Client: The target is a DUF995 domain-containing protein: MISALAIALALAVQTPTAADLAPVFGNTLLSTYPDGRTAKAWLTPDGRFTGQGRQGVRNGGTWRVRDGKLCFSLRRPIIVPGAYCTPIVRGGIGTRWTATAFTGETITVELVAGR

The starting minibinder is: GLDPESDDFDPDFMDKIVSIAWKYFPDFKKGKLDEEEVKKELMEKLGIDEENAENILEFMIFFFKDVKNKNIKTKKKLKKEFLEYSVPGIPASN

Predicted starting complex, target first:
């Protein structure tokens, strides 16, 4: 017999969707690298992003949700082959998690208020 | 435009850009860089339109300005630095 609590817990583990990215819009995904350098990404609801890498170079392209992951296509300044994906983490301002960076390094990511 | 997620995207795309950067870096250091020549070569070698070539050229000039006083003597060292500057702001991997 499945209880209401068990059903609620099962629903809570549903695959993330684009709606789970709503807190990101208008705010900053801040990445901190092992050496202390930071990088930033800004997503808009229309499927575009801009960013600034750890050397200060501005970049941009598109994003989409694929198989419950946030996936980026890098277009500016240089088109880079492949899709670059990361699991979607639910949460509002102040949510922190670890991810694998473009370089393969483990980074700490935080959703920070504002641009 | 180009689709970097397509299976038929040129796998040598980045290496071609690095090779062009290596070819023209001496001209830049001597104050003799011909930007139109670089843009034309980017368009021809990469099969990209003028807007994309201008974006790459702008990045390449920024890169050249920032590394001109580093002791870069080999194409491999230039490639390493170029790739470092190309690291984007996204928290994601391939």
């Amino acid at each position: 017999m499945i209880s209401a609590l068990a059903i609620a817990l099962a629903l809570a583990v549903q695959t993330p969707t684009a709606a789970d990215l709503a807190p990101v819009f208008g705010n900053t995904l801040l990445s901190t690298y092992p050496d202390g350098r930071t990088a930033k990404a800004w997503l808009t609801p229309d499927g575009r992003f801009t960013g600034q890498g750890r050397q200060g170079v501005r970049n941009g392209g598109t994003w989409r949700v694929r198989d419950g992951k946030l996936c980026f296509s890098l277009r500016r300044p240089i088109i880079v082959p492949g899709a670059y994906c990361t699991p979607i983490v639910r949460g509002g301002i102040g949510t922190r998690w670890t991810a694998t960076a473009f370089t393969g390094e483990t980074i700490t990511v935080e959703l920070v208020a504002g641009r | 435009g180009l689709d970097p997620e397509s299976d038929d995207f040129d796998p040598d795309f980045m290496d071609k850009i690095v090779s062009i950067a290596w070819k023209y870096f001496p001209d830049f250091k001597k104050g003799k860089l011909d930007e139109e020549e670089v843009k034309k070569e980017l368009m021809e070698k990469l099969g990209i339109d003028e807007e994309n070539a201008e974006n790459i050229l702008e990045f390449m000039i920024f890169f050249f300005k920032d590394v001109k006083n580093k002791n870069i003597k080999t194409k491999k060292k230039l490639k390493k630095e170029f790739l470092e500057y190309s690291v984007p702001g996204i928290p994601a991997s391939n």

Consultant: All structures and binding effects here are computed predictions, not measurements.

Client: The first candidate changes N to W at position 52, where the binder only grazes target I79. Briefly, what happens to binding?

Consultant: It is predicted to improve, making this the current lead. W52, in helix 3, rests against target I79 and P81 and hydrogen-bonds to the I79 backbone. The ring probably suits this patch by covering nonpolar surface while offering a polar NH. Elsewhere, binder D7 gains salt bridges to target R64 and R66.

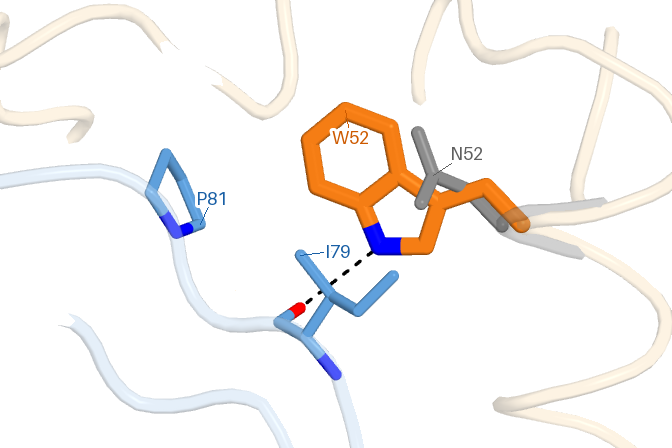
N to W at position 52 near target I79 and P81, with the old binder overlaid on the new pose: old side chain gray, new orange, target residues blue. In every panel, a dashed line is a polar contact in that particular model; the discussion ignores those that don't recur across predictions.

Client: Binder G89 and N94 hydrogen-bond to target N59 and A83 respectively, and N94 also touches target Y84. Would G to V at position 89 with N to W at position 94 hurt the grip?

Consultant: Yes, predicted binding weakens greatly, so both are dropped. V89 meets target A39, W94 meets target F102, and the pose shifts. Valine may not fit where glycine does, though either change could be responsible.

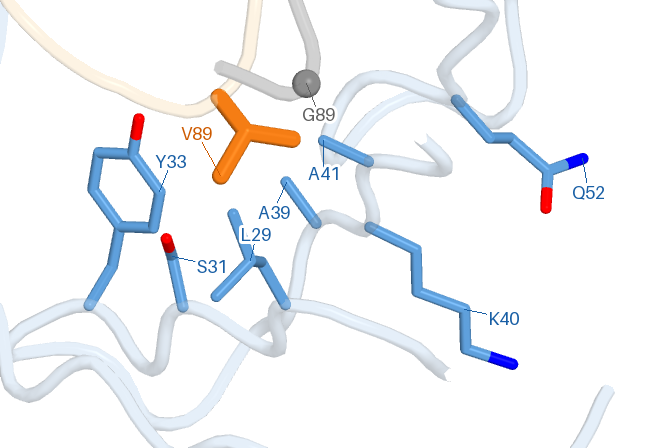
G to V at position 89, near target Y33, A39, K40 and A41.

Client: Binder S86 barely reaches target F102. Does S to T at position 86 reduce the hold?

Consultant: No, the modelled hold becomes firmer, and the change stays. Binder T86, in helix 4, contacts target I78 and makes a backbone hydrogen bond to target N59. Its extra methyl group plausibly fills a small nonpolar space.

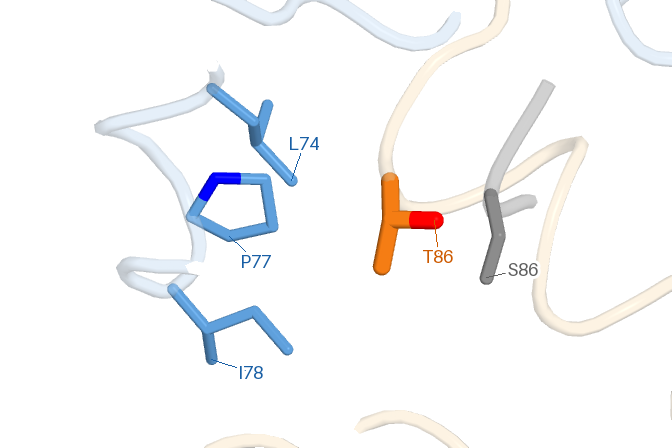
S to T at position 86, near target L74, P77 and I78.

Client: Binder F9 skims target G82 and A83, while binder P88 sits against target G53, N59 and F102. Is F to I at position 9 with P to G at position 88 harmful or helpful?

Consultant: Helpful, by prediction, and both join the current lead. I9 rests on target G82, G88 makes only glancing contacts, and binder E81 gains a hydrogen bond to target Q55. Glycine may let the loop after helix 4 relax, but the two effects aren't separated.

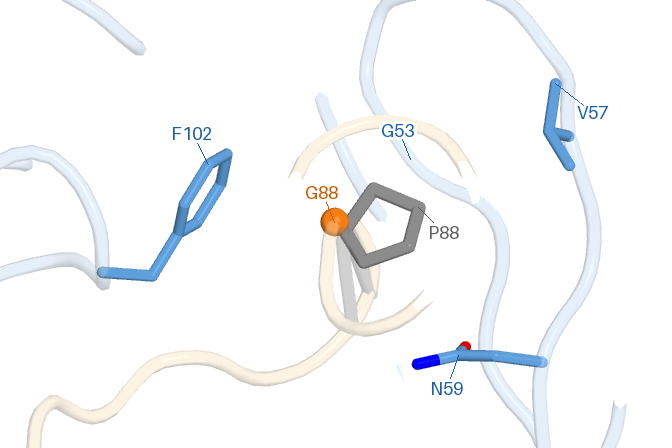
P to G at position 88, near target G53, V57, N59 and F102.

Client: Binder I9 now touches target G82. In brief, I to L at position 9 and binding?

Consultant: No real effect is predicted, so I9 stays. Leucine touches the same residue, suggesting that branching matters little here.

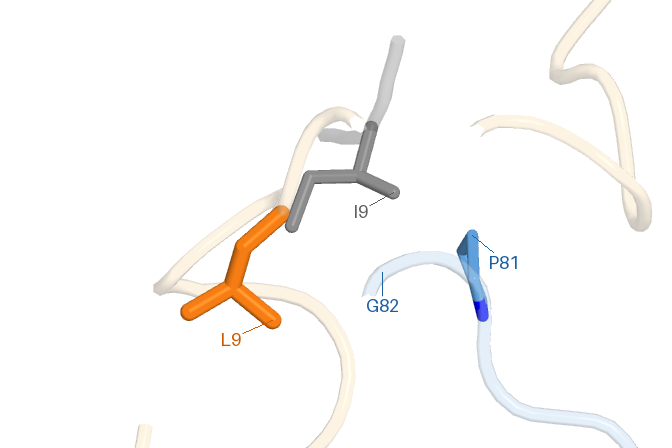
I to L at position 9, near target P81 and G82.

Client: Binder T86 contacts target N59 and I78. Would T to E at position 86 hurt the grip?

Consultant: Yes, it is expected to weaken sharply, so threonine stays. E86 keeps those contacts, reaches target L74 and V80, and hydrogen-bonds to the target's I78 backbone. Burying a charge among nonpolar side chains probably costs more than the added contacts repay.

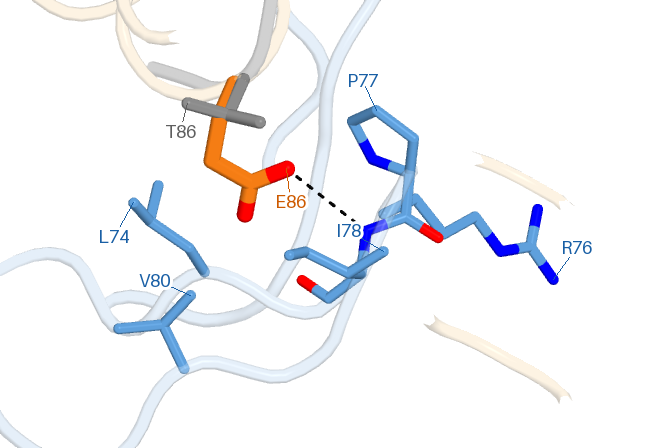
T to E at position 86, near target L74, I78 and V80.

Client: Binder N55 grazes target I78, G89 lies lightly against the target around A39 and G53, and P91 rests on target F72. Do N to T at position 55, G to L at position 89 and P to E at position 91 reduce the hold?

Consultant: Yes, the predicted hold is far poorer, and none is kept. The pose is too uncertain to read contacts from. Crowding at 89 or a charge beside target F72 could be the cause, but both are guesses.

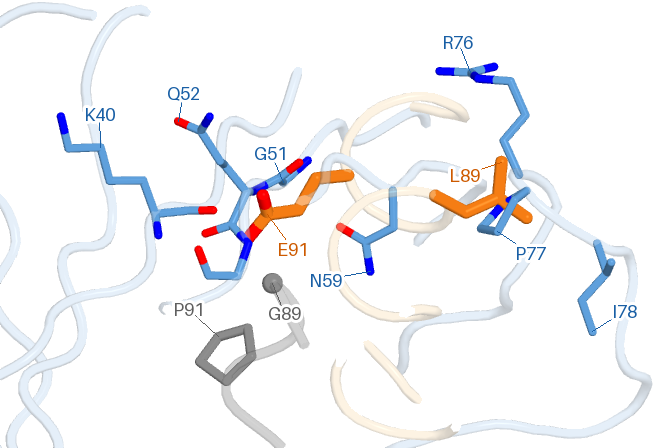
P to E at position 91 and G to L at position 89, overlaid on the earlier design's pose, with target residues including K40, G53 and N59.

Client: Binder F13 touches target V80 and P81, Y85 touches target V57, and G88 skims the target around N59 and F102. Are F to I at position 13, Y to F at position 85 and G to S at position 88 harmful or helpful?

Consultant: Very harmful in the prediction, so the current lead stands. I13 loses target V80, F85 keeps target V57, and S88 engages target N59 and F102. Binder D7 also loses its salt bridge to target R64. Less nonpolar cover and a less flexible loop may both contribute.

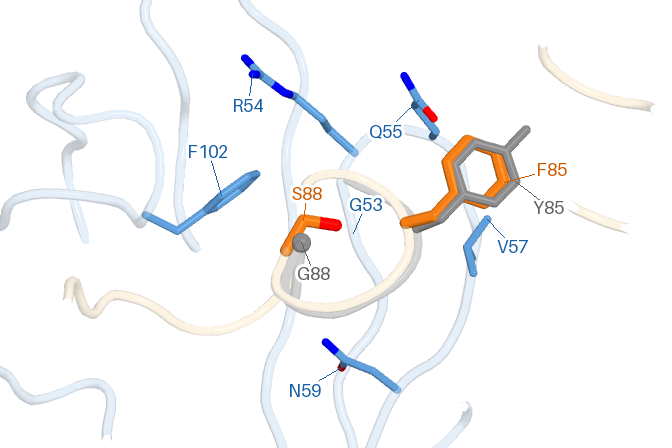
G to S at position 88 and Y to F at position 85, near target V57, N59 and F102.

Client: Binder D8 has no lasting target contact. Briefly, what does D to V at position 8 do?

Consultant: Predicted binding hardly moves, and D8 stays. Valine only brushes target P81 and G82, probably too lightly to matter.

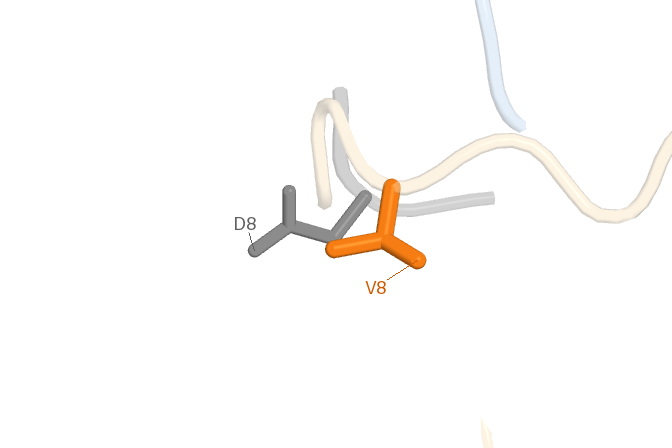
D to V at position 8, with no target residue close enough to draw.

Client: Binder P4 makes a backbone hydrogen bond to target R75, and N55 grazes target I78. Would P to L at position 4 with N to Q at position 55 hurt the grip?

Consultant: No, modelled binding holds steady, and neither is adopted. L4 lies against target R75, I79 and P81, while Q55 contacts target I78 and hydrogen-bonds to the I79 backbone. Losing the salt bridge between binder D7 and target R64 may offset these gains.

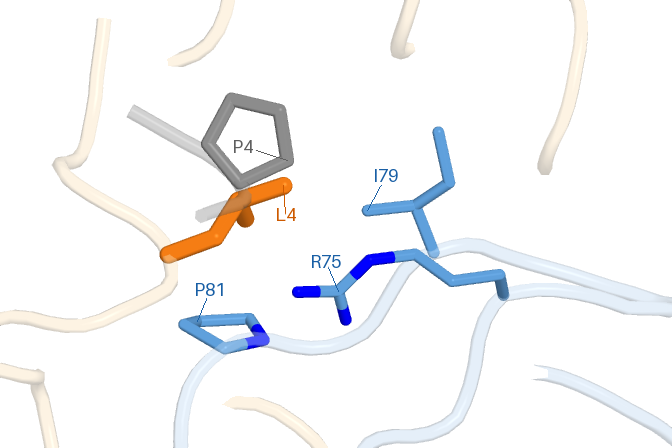
P to L at position 4, near target R75, I79 and P81.

Client: Binder W52 covers target I79 and P81, E81 hydrogen-bonds to target Q55, and binder T86 contacts target N59 and I78. Do W to M at position 52, E to L at position 81 and T to V at position 86 loosen the hold?

Consultant: Yes, the computed hold is reduced, so all are set aside. M52 loses target P81 and the hydrogen bond to I79, and L81 touches target Q55 without bonding. V86 keeps threonine's contacts, which tentatively points to the other two changes.

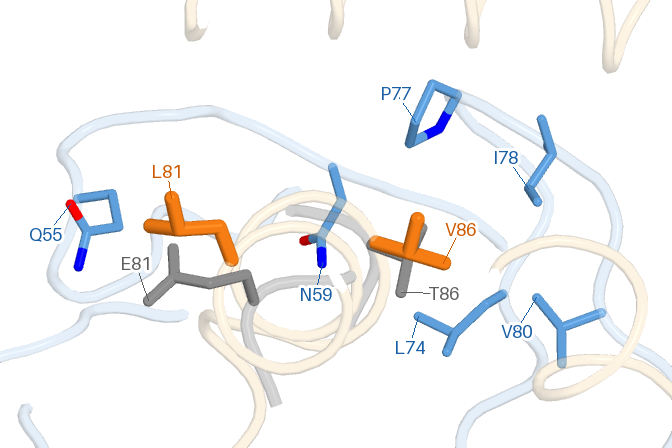
T to V at position 86 and E to L at position 81, near target Q55, N59 and I78.

Client: Binder G88 only skims the target around G53, N59 and F102. Is G to S at position 88 alone harmful or helpful?

Consultant: Harmful to predicted binding, so glycine stays. S88 presses on target F102, and binder E81 loses its hydrogen bond to target Q55. Together with the proline comparison, this suggests the loop needs glycine's small size or backbone freedom.

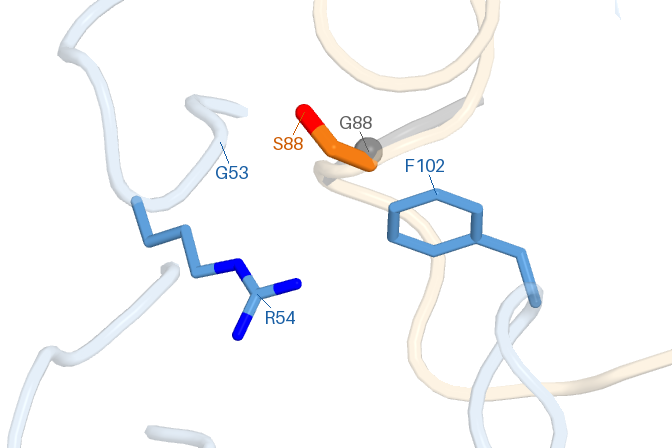
G to S at position 88, near target G53, R54 and F102.

Client: Binder W52 covers target I79 and P81, L83 touches target F102, and binder T86 contacts target N59 and I78. In short, how do W to Y at position 52, L to W at position 83 and T to W at position 86 affect binding?

Consultant: They are predicted to impair it severely, and none carries forward. Y52 keeps the hydrogen bond but loses target P81, and W83 still touches target F102. W86 reaches target V80 while binder F13 and M14 lose it, so the large ring may displace useful packing, though its effect isn't isolated.

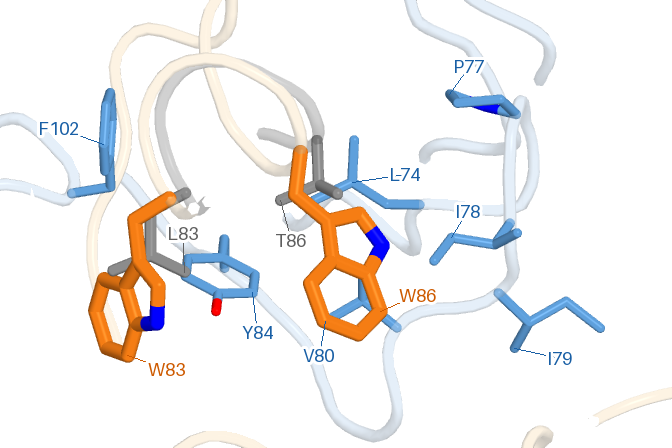
T to W at position 86 and L to W at position 83, near target I78, V80 and F102.

Client: Binder E84 forms a salt bridge with target R54, V87 touches target L74, Y84 and F102, and S93 pairs with the target backbone at C85 and T100. Would E to D at position 84, V to F at position 87 and S to N at position 93 hurt the grip?

Consultant: No, the predicted grip improves, and all three enter the current lead. D84 keeps the salt bridge and hydrogen-bonds to target Q55. F87 spans target L74, V80 and F102, while N93 lies along target T100 to F102 and bonds to the A101 backbone. Fuller nonpolar packing and better placed polar groups may share the credit.

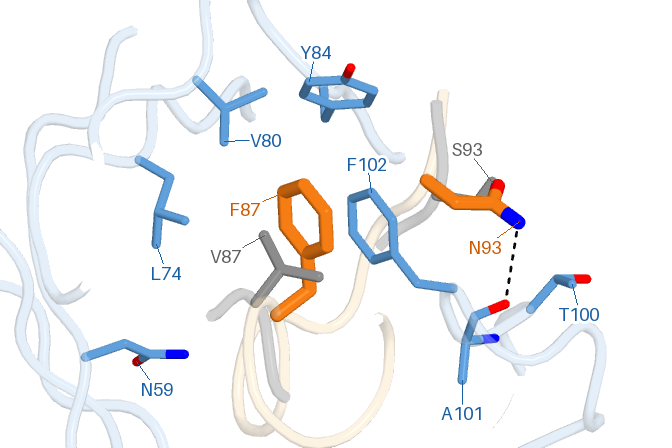
S to N at position 93 and V to F at position 87, near target L74, V80, A101 and F102.

Client: Binder D84 now bonds with target R54 and Q55. Does D to L at position 84 reduce the hold?

Consultant: Yes, the modelled hold weakens, so aspartate stays. Leucine touches target Y33, R54, Q55 and T103 but forms neither polar bond. Binder K80 also sits close to target R54, so the acid probably helps balance neighbouring positive charges.

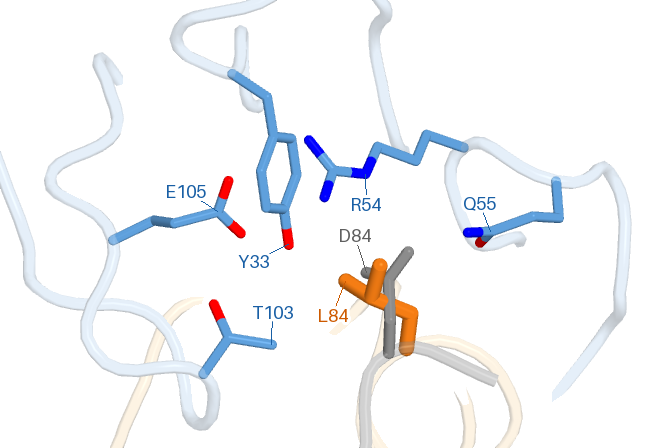
D to L at position 84, near target Y33, R54, Q55 and T103.

Client: Binder N55 now touches target I78 and bonds to the P77 backbone, while binder P91 rests on target F72 and V109. Is N to Q at position 55 with P to N at position 91 harmful or helpful?

Consultant: Neither; the prediction is roughly neutral, and the current lead stands. Q55 bonds to the target backbone at R75 and I79, and N91 moves to target A99. This looks like an even exchange of contacts.

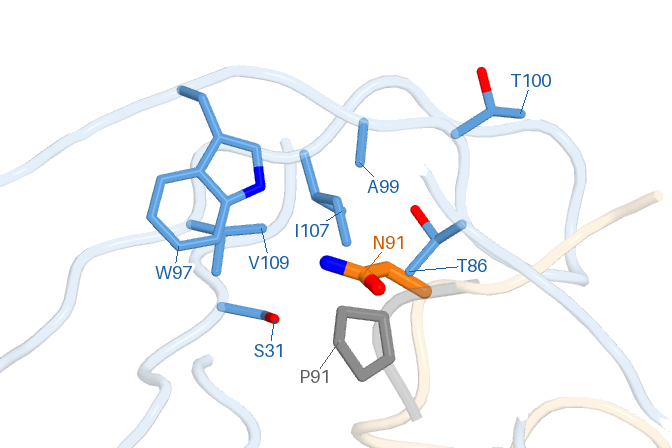
P to N at position 91, near target T86, A99 and V109.

Client: Which design comes out best overall?

Consultant: The one with I9, W52, D84, T86, F87, G88 and N93, which has a confidently modelled interface and is predicted to bind far better than the start: GLDPESDDIDPDFMDKIVSIAWKYFPDFKKGKLDEEEVKKELMEKLGIDEEWAENILEFMIFFFKDVKNKNIKTKKKLKKEFLDYTFGGIPANN

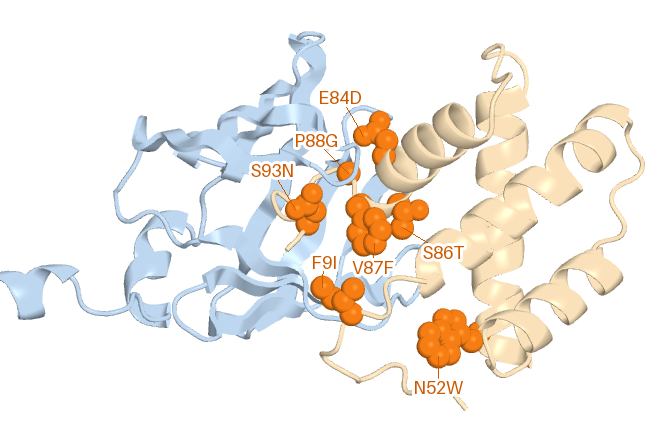
The whole final complex, with the target pale blue, the binder pale orange and side chains that differ from the start as orange spheres.

Client: What does this target want from a binder?

Consultant: The predictions favor nonpolar cover over the target's P77 to P81 loop, supplied by binder F13, M14, W52, I56 and F59. Tryptophan at 52 suits it, combining a broad ring with a hydrogen bond to the target backbone. In binder helix 4, they favor an acid at 84 facing target R54 and a compact threonine at 86 against target I78. Phenylalanine at 87 and asparagine at 93 fit around target F102, though their support comes from a combined change. The binder's tail does best with glycine at 88, and probably 89, leading into nonpolar I90 against target F49 and F72. At the other end, acidic binder D7 pairs with target R64 and R66.

The predictions argue against glutamate at binder position 86, serine at 88 and a nonpolar replacement for the acid at 84. Less certainly, they disfavor bulk at 86 or 89 and smaller side chains at 13 or 52. Extra contacts alone are a poor guide: the predictions favor side chains whose size and charge match the surface they meet.